# Fitting a minibinder to an OmpR/PhoB-type domain-containing protein

The target is an OmpR/PhoB-type domain-containing protein from Bacteroidota, possibly just one domain of it.

Target sequence: MKAVANKITTKKKYMTIKLKLPLHKFNAFNTAVLQYIPSFLNSNRIDIRDLPEDSRERLSRRVLLSLVEGLHLNLQKLQLKNSENISIKMSEAECIALFYLLRNIPIQAGDIFTYSIINQCIQDIHRLLIQPSYNQQASSIFKLLN

The site is mostly helical. It includes the target's hydrophobic L59, V63 and L67, basic R56, R58 and R62, acidic E92 and E94, and the loop residue Y14.

The binder has 65 residues in three helices and starts as: SIEKEFKELIKLINNGASAKELDKQFDKILEARKEAKENEDGEEAEEYFQEAALPLLKWFEKQSQ

The two are predicted to dock like this:
């Protein structure tokens, strides 16, 4: 009954993932990520322009960039919080985008604290991404794709 | 609506549409998201975008061999 509408219910249809950090670790993480995102976005926009017109990679890159733009706004809002612990709430799609972002982030030599935090976040996100998805509604959309 | 534009994108993918056609349809998705932000539906549209983006990303990983 897909044609009926639905039920697209007002309820959230995708899994929410939390990455929880104490404030001092979050501040190091967020400073590094917020400094990098503009150059990450710019570099990828340029790469997209240079891809062949018939490249299906163009669409995947555009989806990724749109998710990173959303992450940027979310992290900017979290920057204002002053809690003992900060929770970064993300969809699974946003986790994939964050994973790619963090794997490419440049960390200055000698900043061992920030480096270890970023690497720990990469490992935590990777562990979550290789687990089975519990998003039942995503499976119906997936069936529409070949 | 953003849902309508995503469904159209899926139809184009299943029918083997060119990357140029897919790009144009994604432009319509982004425009629908922008319009929803201007009209009170922005939060619901963003939730839909997040829900639909995941299977698209997974589909592209599958196709990237």
């Amino acid at each position: 009954m897909k044609a009926v509408a639905n039920k697209i219910t007002t309820k959230k249809k995708y899994m929410t993932i939390k990455l929880k950090l104490p404030l001092h670790k979050f501040n190091a993480f967020n400073t590094a990520v917020l400094q990098y995102i503009p150059s990450f976005l710019n570099s990828n926009r340029i790469d997209i322009r240079d891809l062949p017109e018939d490249s299906r990679e163009r669409l995947s890159r555009r989806v990724l960039l749109s998710l990173v733009e959303g992450l940027h706004l979310n992290l900017q809002k979290l920057q204002l919080k002053n809690s003992e612990n900060i929770s970064i709430k993300m969809s699974e799609a946003e986790c994939i985008a964050l994973f790619y972002l963090l794997r490419n982030i440049p960390i200055q030599a000698g900043d061992i604290f920030t480096y270890s935090i970023i690497n720990q976040c990469i490992q935590d996100i990777h562990r979550l991404l290789i687990q089975p998805s519990y998003n039942q509604q995503a499976s119906s959309i997936f069936k529409l794709l070949n | 609506s953003i849902e309508k534009e995503f469904k159209e994108l899926i139809k184009l993918i299943n029918n083997g549409a060119s990357a140029k056609e897919l790009d144009k349809q994604f432009d319509k998705i982004l425009e629908a998201r922008k319009e929803a932000k201007e009209n009170e539906d922005g939060e619901e549209a963003e939730e839909y975008f997040q829900e639909a983006a995941l299977p698209l990303l997974k589909w592209f990983e599958k196709q990237s061999q």

Every structure here is computed, and every effect on binding is a judgment from a model's assessment of the interface, not a measurement. Each step mutates the parent, meaning the best binder so far, and is compared with it.

## Step 1: N14D, Q50N and K58R

Problem: What happens when N14D in helix 1 joins Q50N and K58R in helix 3?

Solution: Affinity is expected to stay about the same, so the parent stands. The binder shifts, and its N50 hydrogen-bonds to target E94, whereas Q50 bonds to target S91. Binder position 58 gives up a salt bridge with target E92 and lands near the like-charged target K7, while position 14 still only grazes the surface. Gains and losses may cancel.

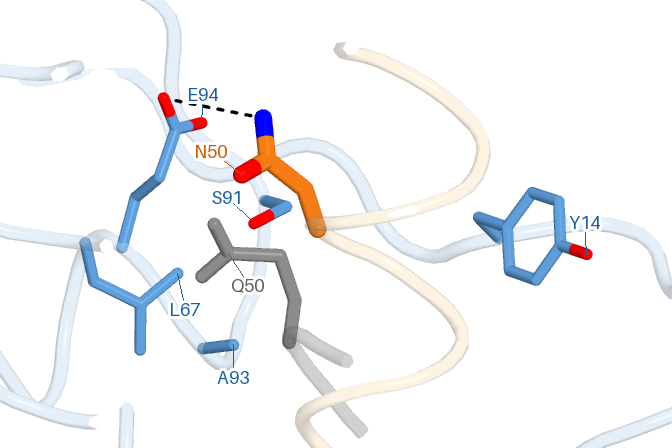
Q50N near target Y14, S91 and E94, with the old side chain gray, the new one orange and target residues blue. Here and below, any dashes link polar atoms that lie close in one sampled model; the text goes by what most predictions agree on, which may be fewer bonds.

## Step 2: A19L

Problem: What does a larger hydrophobic side chain, A19L, do in helix 2?

Solution: It is expected to enhance affinity, and this design becomes the parent. Alanine rests against target D54, S55 and R56; leucine keeps D54 and R56 in a shifted pose. Binder K20 gains a salt bridge with target E53, and binder R33 a hydrogen bond to the backbone of target S66. The benefit may come partly from this reseating of helix 2.

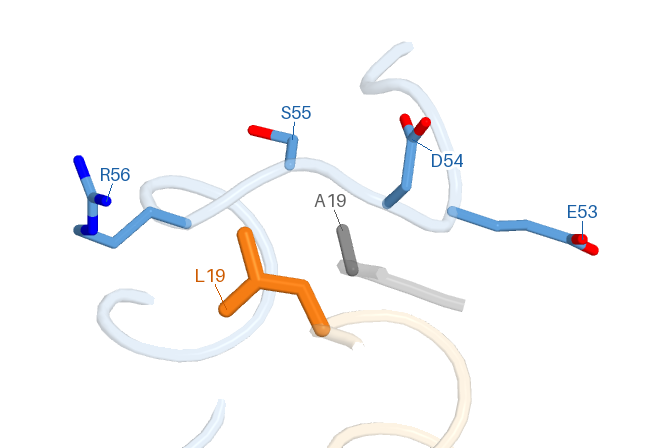
A19L beside target E53, D54, S55 and R56.

## Step 3: E51M

Problem: How does the binder respond when E51M removes a charge from helix 3?

Solution: The mutation is expected to reduce affinity and is dropped. Methionine keeps glutamate's contact with target Y14 and adds target K13. However, the binder moves, bringing its E46 near the similarly charged target E94 and breaking the bond from its R33 to target S66. An acid may also better suit this lysine-rich stretch of the target.

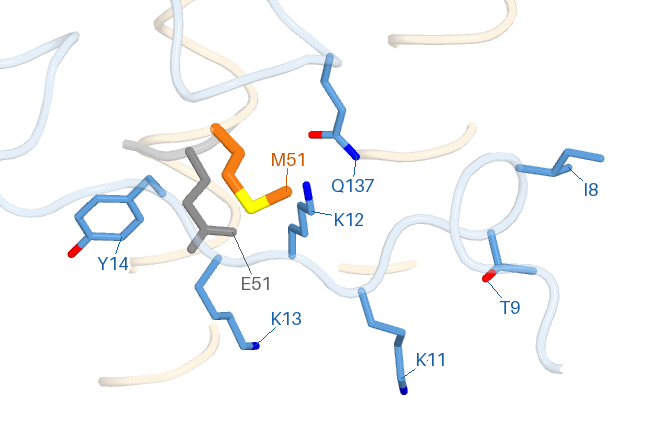
E51M with target K11, K12, K13 and Y14.

## Step 4: L56R

Problem: What follows from placing arginine in helix 3 with L56R?

Solution: This is expected to reduce affinity greatly, so leucine stays. Binder L56 lies against target V63, but the variant cannot be placed on the target with confidence. A charged group probably fares badly on this hydrophobic patch, where it would shed water without finding a partner.

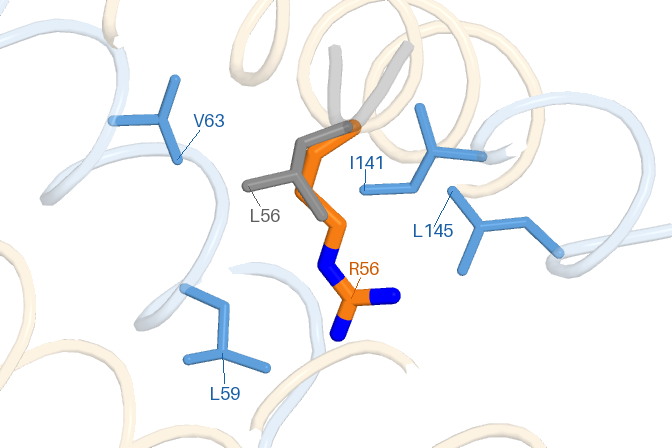
L56R with target L59, V63, I141 and L145.

## Step 5: Y48G

Problem: What is the effect of removing a helix 3 side chain through Y48G?

Solution: Y48G is expected to reduce affinity sharply and is set aside. Neither residue touches the target consistently, so direct contacts do not explain the result. The pose changes, and binder A53 loses target L67, among other rearrangements. Tyrosine may support the binder's own fold, which flexible glycine could loosen.

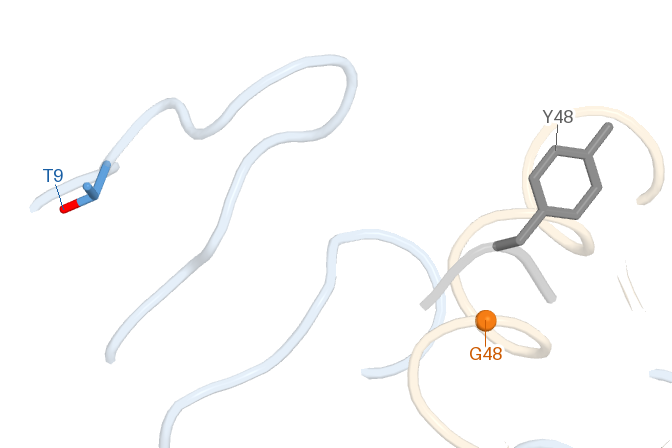
Y48G shown with target T9.

## Step 6: F26I

Problem: F26I exchanges a ring in helix 2 for a branched hydrophobic chain; what results?

Solution: The exchange is expected to reduce affinity severely, and the parent is kept. Binder F26 spans target L59, R62 and V63, whereas the isoleucine variant has no reliable modelled position. The shorter side chain probably cannot cover the surface that a broad ring does.

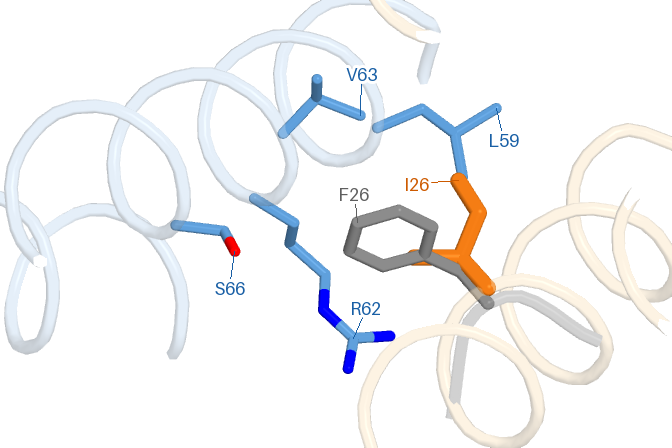
F26I with target L59, R62, V63 and S66.

## Step 7: Q50W

Problem: How does tryptophan fare in helix 3 as Q50W?

Solution: It is expected to reduce affinity by a wide margin and is not retained. Binder Q50 hydrogen-bonds to target E94. Tryptophan presses against target L67 and E94 without that bond, and binder R33 loses its packing against target S66. A compact amide seems a better neighbour for the carboxylate than a bulky ring.

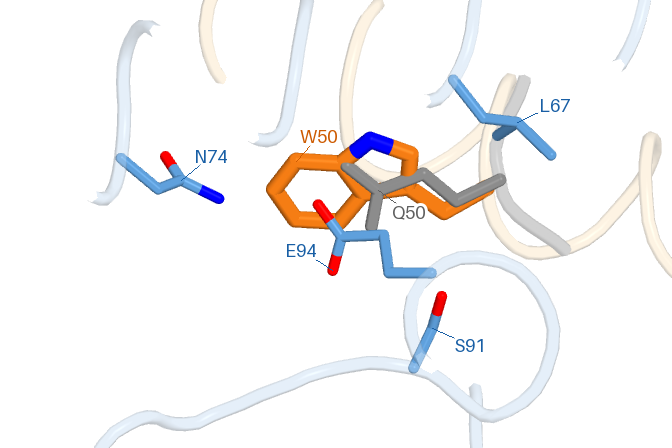
Q50W among target L67, N74, S91 and E94.

## Step 8: F60W

Problem: What comes of enlarging a ring late in helix 3 with F60W?

Solution: The larger ring is expected to reduce affinity strongly, leaving the parent in place. Tryptophan keeps phenylalanine's contacts with target R56, L59 and S60 and adds target V63. The contacts alone do not account for the loss, though the space may be too tight for tryptophan.

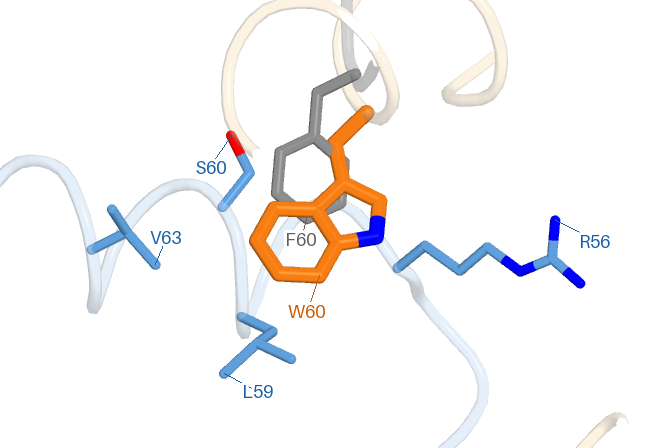
F60W against target R56, L59, S60 and V63.

## Step 9: D23I, E44A and A52V

Problem: What do D23I in helix 2 and E44A and A52V in helix 3 do together?

Solution: They are expected to reduce affinity greatly, and none is kept. No dependable arrangement of the complex emerges. In the parent, D23 forms salt bridges with target R58 and R62, while E44 has no lasting target contact and A52 only brushes target L145. Losing the aspartate's charge is a plausible cause, but it is not tested alone.

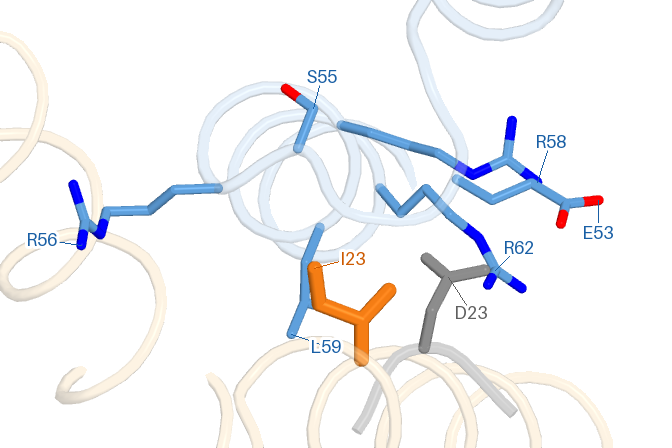
D23I near target R58, L59 and R62, with the variant laid onto the earlier design's pose.

## Step 10: Y48L

Problem: What if the tyrosine in helix 3 becomes leucine, Y48L?

Solution: Leucine is expected to reduce affinity, so Y48 remains. Again neither residue holds a steady contact with the target, and a new contact between binder E51 and target K13 does not explain the decline. The penalty is smaller than with glycine, suggesting that leucine supplies part of tyrosine's structural support.

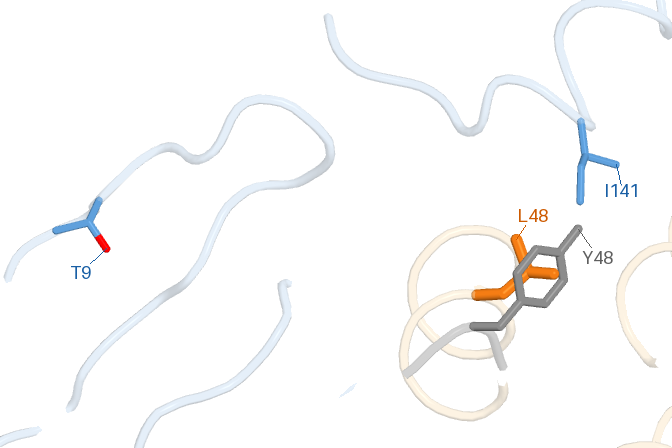
Y48L shown with target T9 and I141.

## Step 11: L54A

Problem: What does shortening a helix 3 side chain with L54A do?

Solution: Shortening it is expected to reduce affinity, and the parent carries on. Both leucine and alanine touch target E92 and A93. The partners are unchanged, but a lone methyl group presumably buries less of their surface.

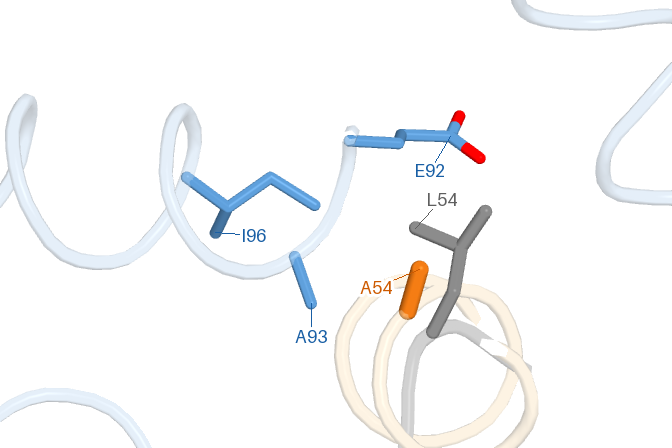
L54A beside target E92, A93 and I96.

## Step 12: L19K

Problem: How does a positive charge in helix 2, L19K, affect binding?

Solution: L19K is expected to reduce affinity steeply and is discarded. Leucine sits against target D54 and R56, whereas lysine, in an altered pose, meets target E53 and R58. Repulsion from that arginine may contribute. The salt bridge from binder K20 to target E53 and the contacts of binder R33 with target S66 also disappear.

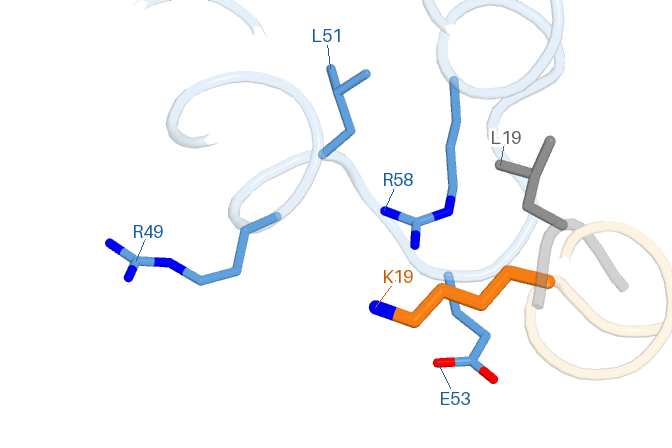
L19K near target E53 and R58, with the old binder laid onto the new pose.

## Step 13: F60L

Problem: What happens when F60L puts an aliphatic side chain late in helix 3?

Solution: This mutation is expected to enhance affinity, and it joins A19L in the parent. Leucine touches target R56, L59 and S60, just as phenylalanine does. Binder S64 now reaches target R56, and binder L57 trades target L67 for L64, although binder K58 loses its salt bridge with target E92. Given the result with tryptophan, a smaller side chain may let the helix settle more comfortably.

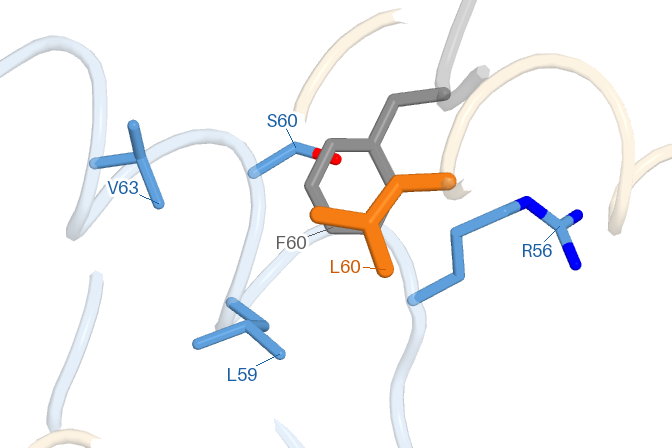
F60L against target R56, L59, S60 and V63.

## Step 14: D23E, L57P and E61R

Problem: What is the joint effect of D23E in helix 2 with L57P and E61R in helix 3?

Solution: The combination is expected to reduce affinity drastically and is left behind. Its placement on the target is uncertain. In the parent, D23 pairs with target R58 and R62, L57 nestles against target V63 and L64, and E61 has no stable target partner. Proline tends to break helices, making it a natural suspect, but the longer acid or the charge reversal could also matter.

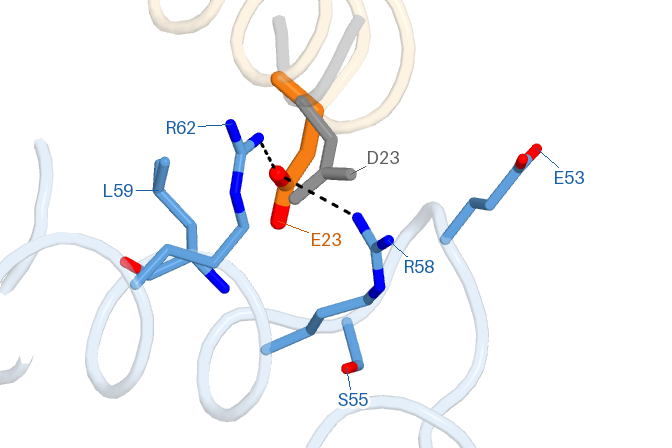
D23E with target R58, L59 and R62.

## Step 15: E47K, Q50N and P55L

Problem: How do E47K, Q50N and P55L, all in helix 3, fare as a set?

Solution: Together they are expected to enhance affinity, and all three enter the parent. Binder K47 lies against target Y14, where E47 has no steady contact. N50 keeps glutamine's hydrogen bond to target E94 but not the one to target S91. Binder position 55 makes no regular target contact before or after, though removing proline may steady the helix. As the pose adjusts, binder L19 and D23 reach target L59, and binder K20 leaves target E53. No single mutation can take the credit.

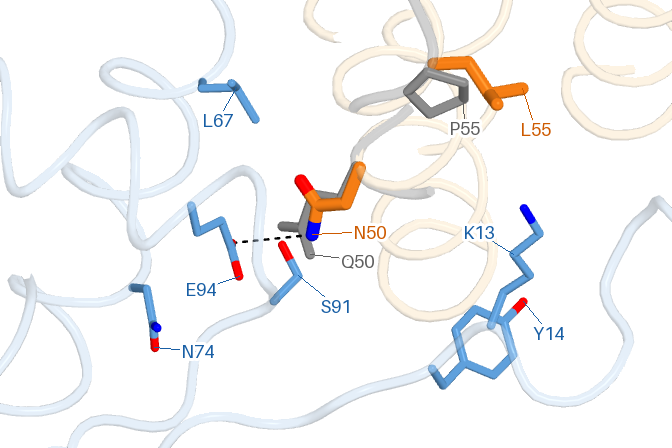
Q50N and P55L with target Y14, L67, S91 and E94.

## Step 16: F26W

Problem: What does a larger aromatic in helix 2, F26W, bring?

Solution: It is expected to leave affinity essentially unchanged, so F26 stays. Tryptophan covers the same target L59, R62 and V63. Hydrogen bonds reshuffle elsewhere, with binder N50 switching from target E94 to S91. Alongside the isoleucine result, this suggests that a broad aromatic face matters more than its exact size.

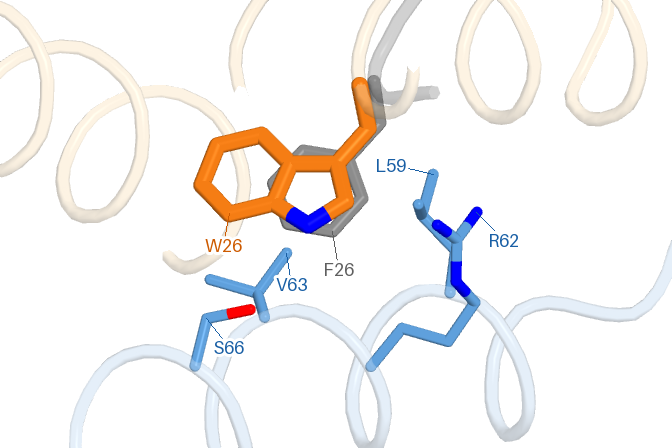
F26W with target L59, R62, V63 and S66.

## Step 17: K47Q

Problem: What changes when K47Q neutralizes a charge in helix 3?

Solution: Little change in affinity is expected, and the parent keeps K47. Glutamine leans on target Y14 as lysine does, so this contact appears not to need a positive charge.

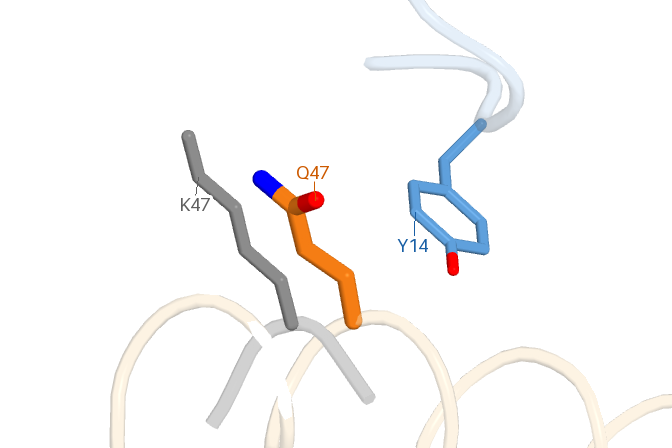
K47Q beside target Y14.

## The resulting design

The best design overall comes from step 15 and carries A19L, E47K, Q50N, P55L and F60L. Together these are expected to enhance affinity greatly over the start, and the interface is predicted with confidence.

Final sequence: SIEKEFKELIKLINNGASLKELDKQFDKILEARKEAKENEDGEEAEKYFNEAALLLLKWLEKQSQ

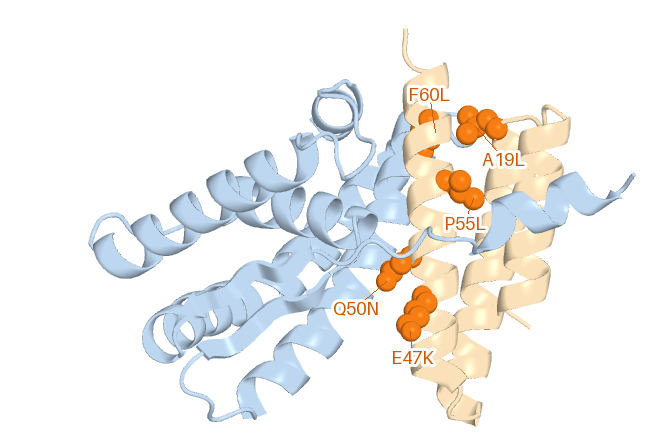
The whole final complex, with the target pale blue, the binder pale orange and side chains that differ from the start as orange spheres.

## What this target wants from a binder

The predictions favor a hydrophobic face over target L59, V63, L64 and L67, built from binder F26, F49, A53, L56, L57 and L60. Size preferences are local: binder position 26 accepts phenylalanine or tryptophan, while position 60 does best with leucine. At the edges, leucine is preferred to alanine at binder positions 19 and 54.

Around that face, the favored model pairs binder D23 and D27 with target R62, sets an amide at binder position 50 against target E94, and accepts lysine or glutamine at binder position 47 beside target Y14. The predictions also favor keeping binder E51, and Y48 despite its lack of steady target contact.

In the binder, they argue against positive charge at 19 or 56, tryptophan at 50 or 60, isoleucine at 26, methionine at 51, and glycine or leucine at 48. Replacing D23 or putting proline at 57 also looks risky, although that evidence comes only from combined mutations.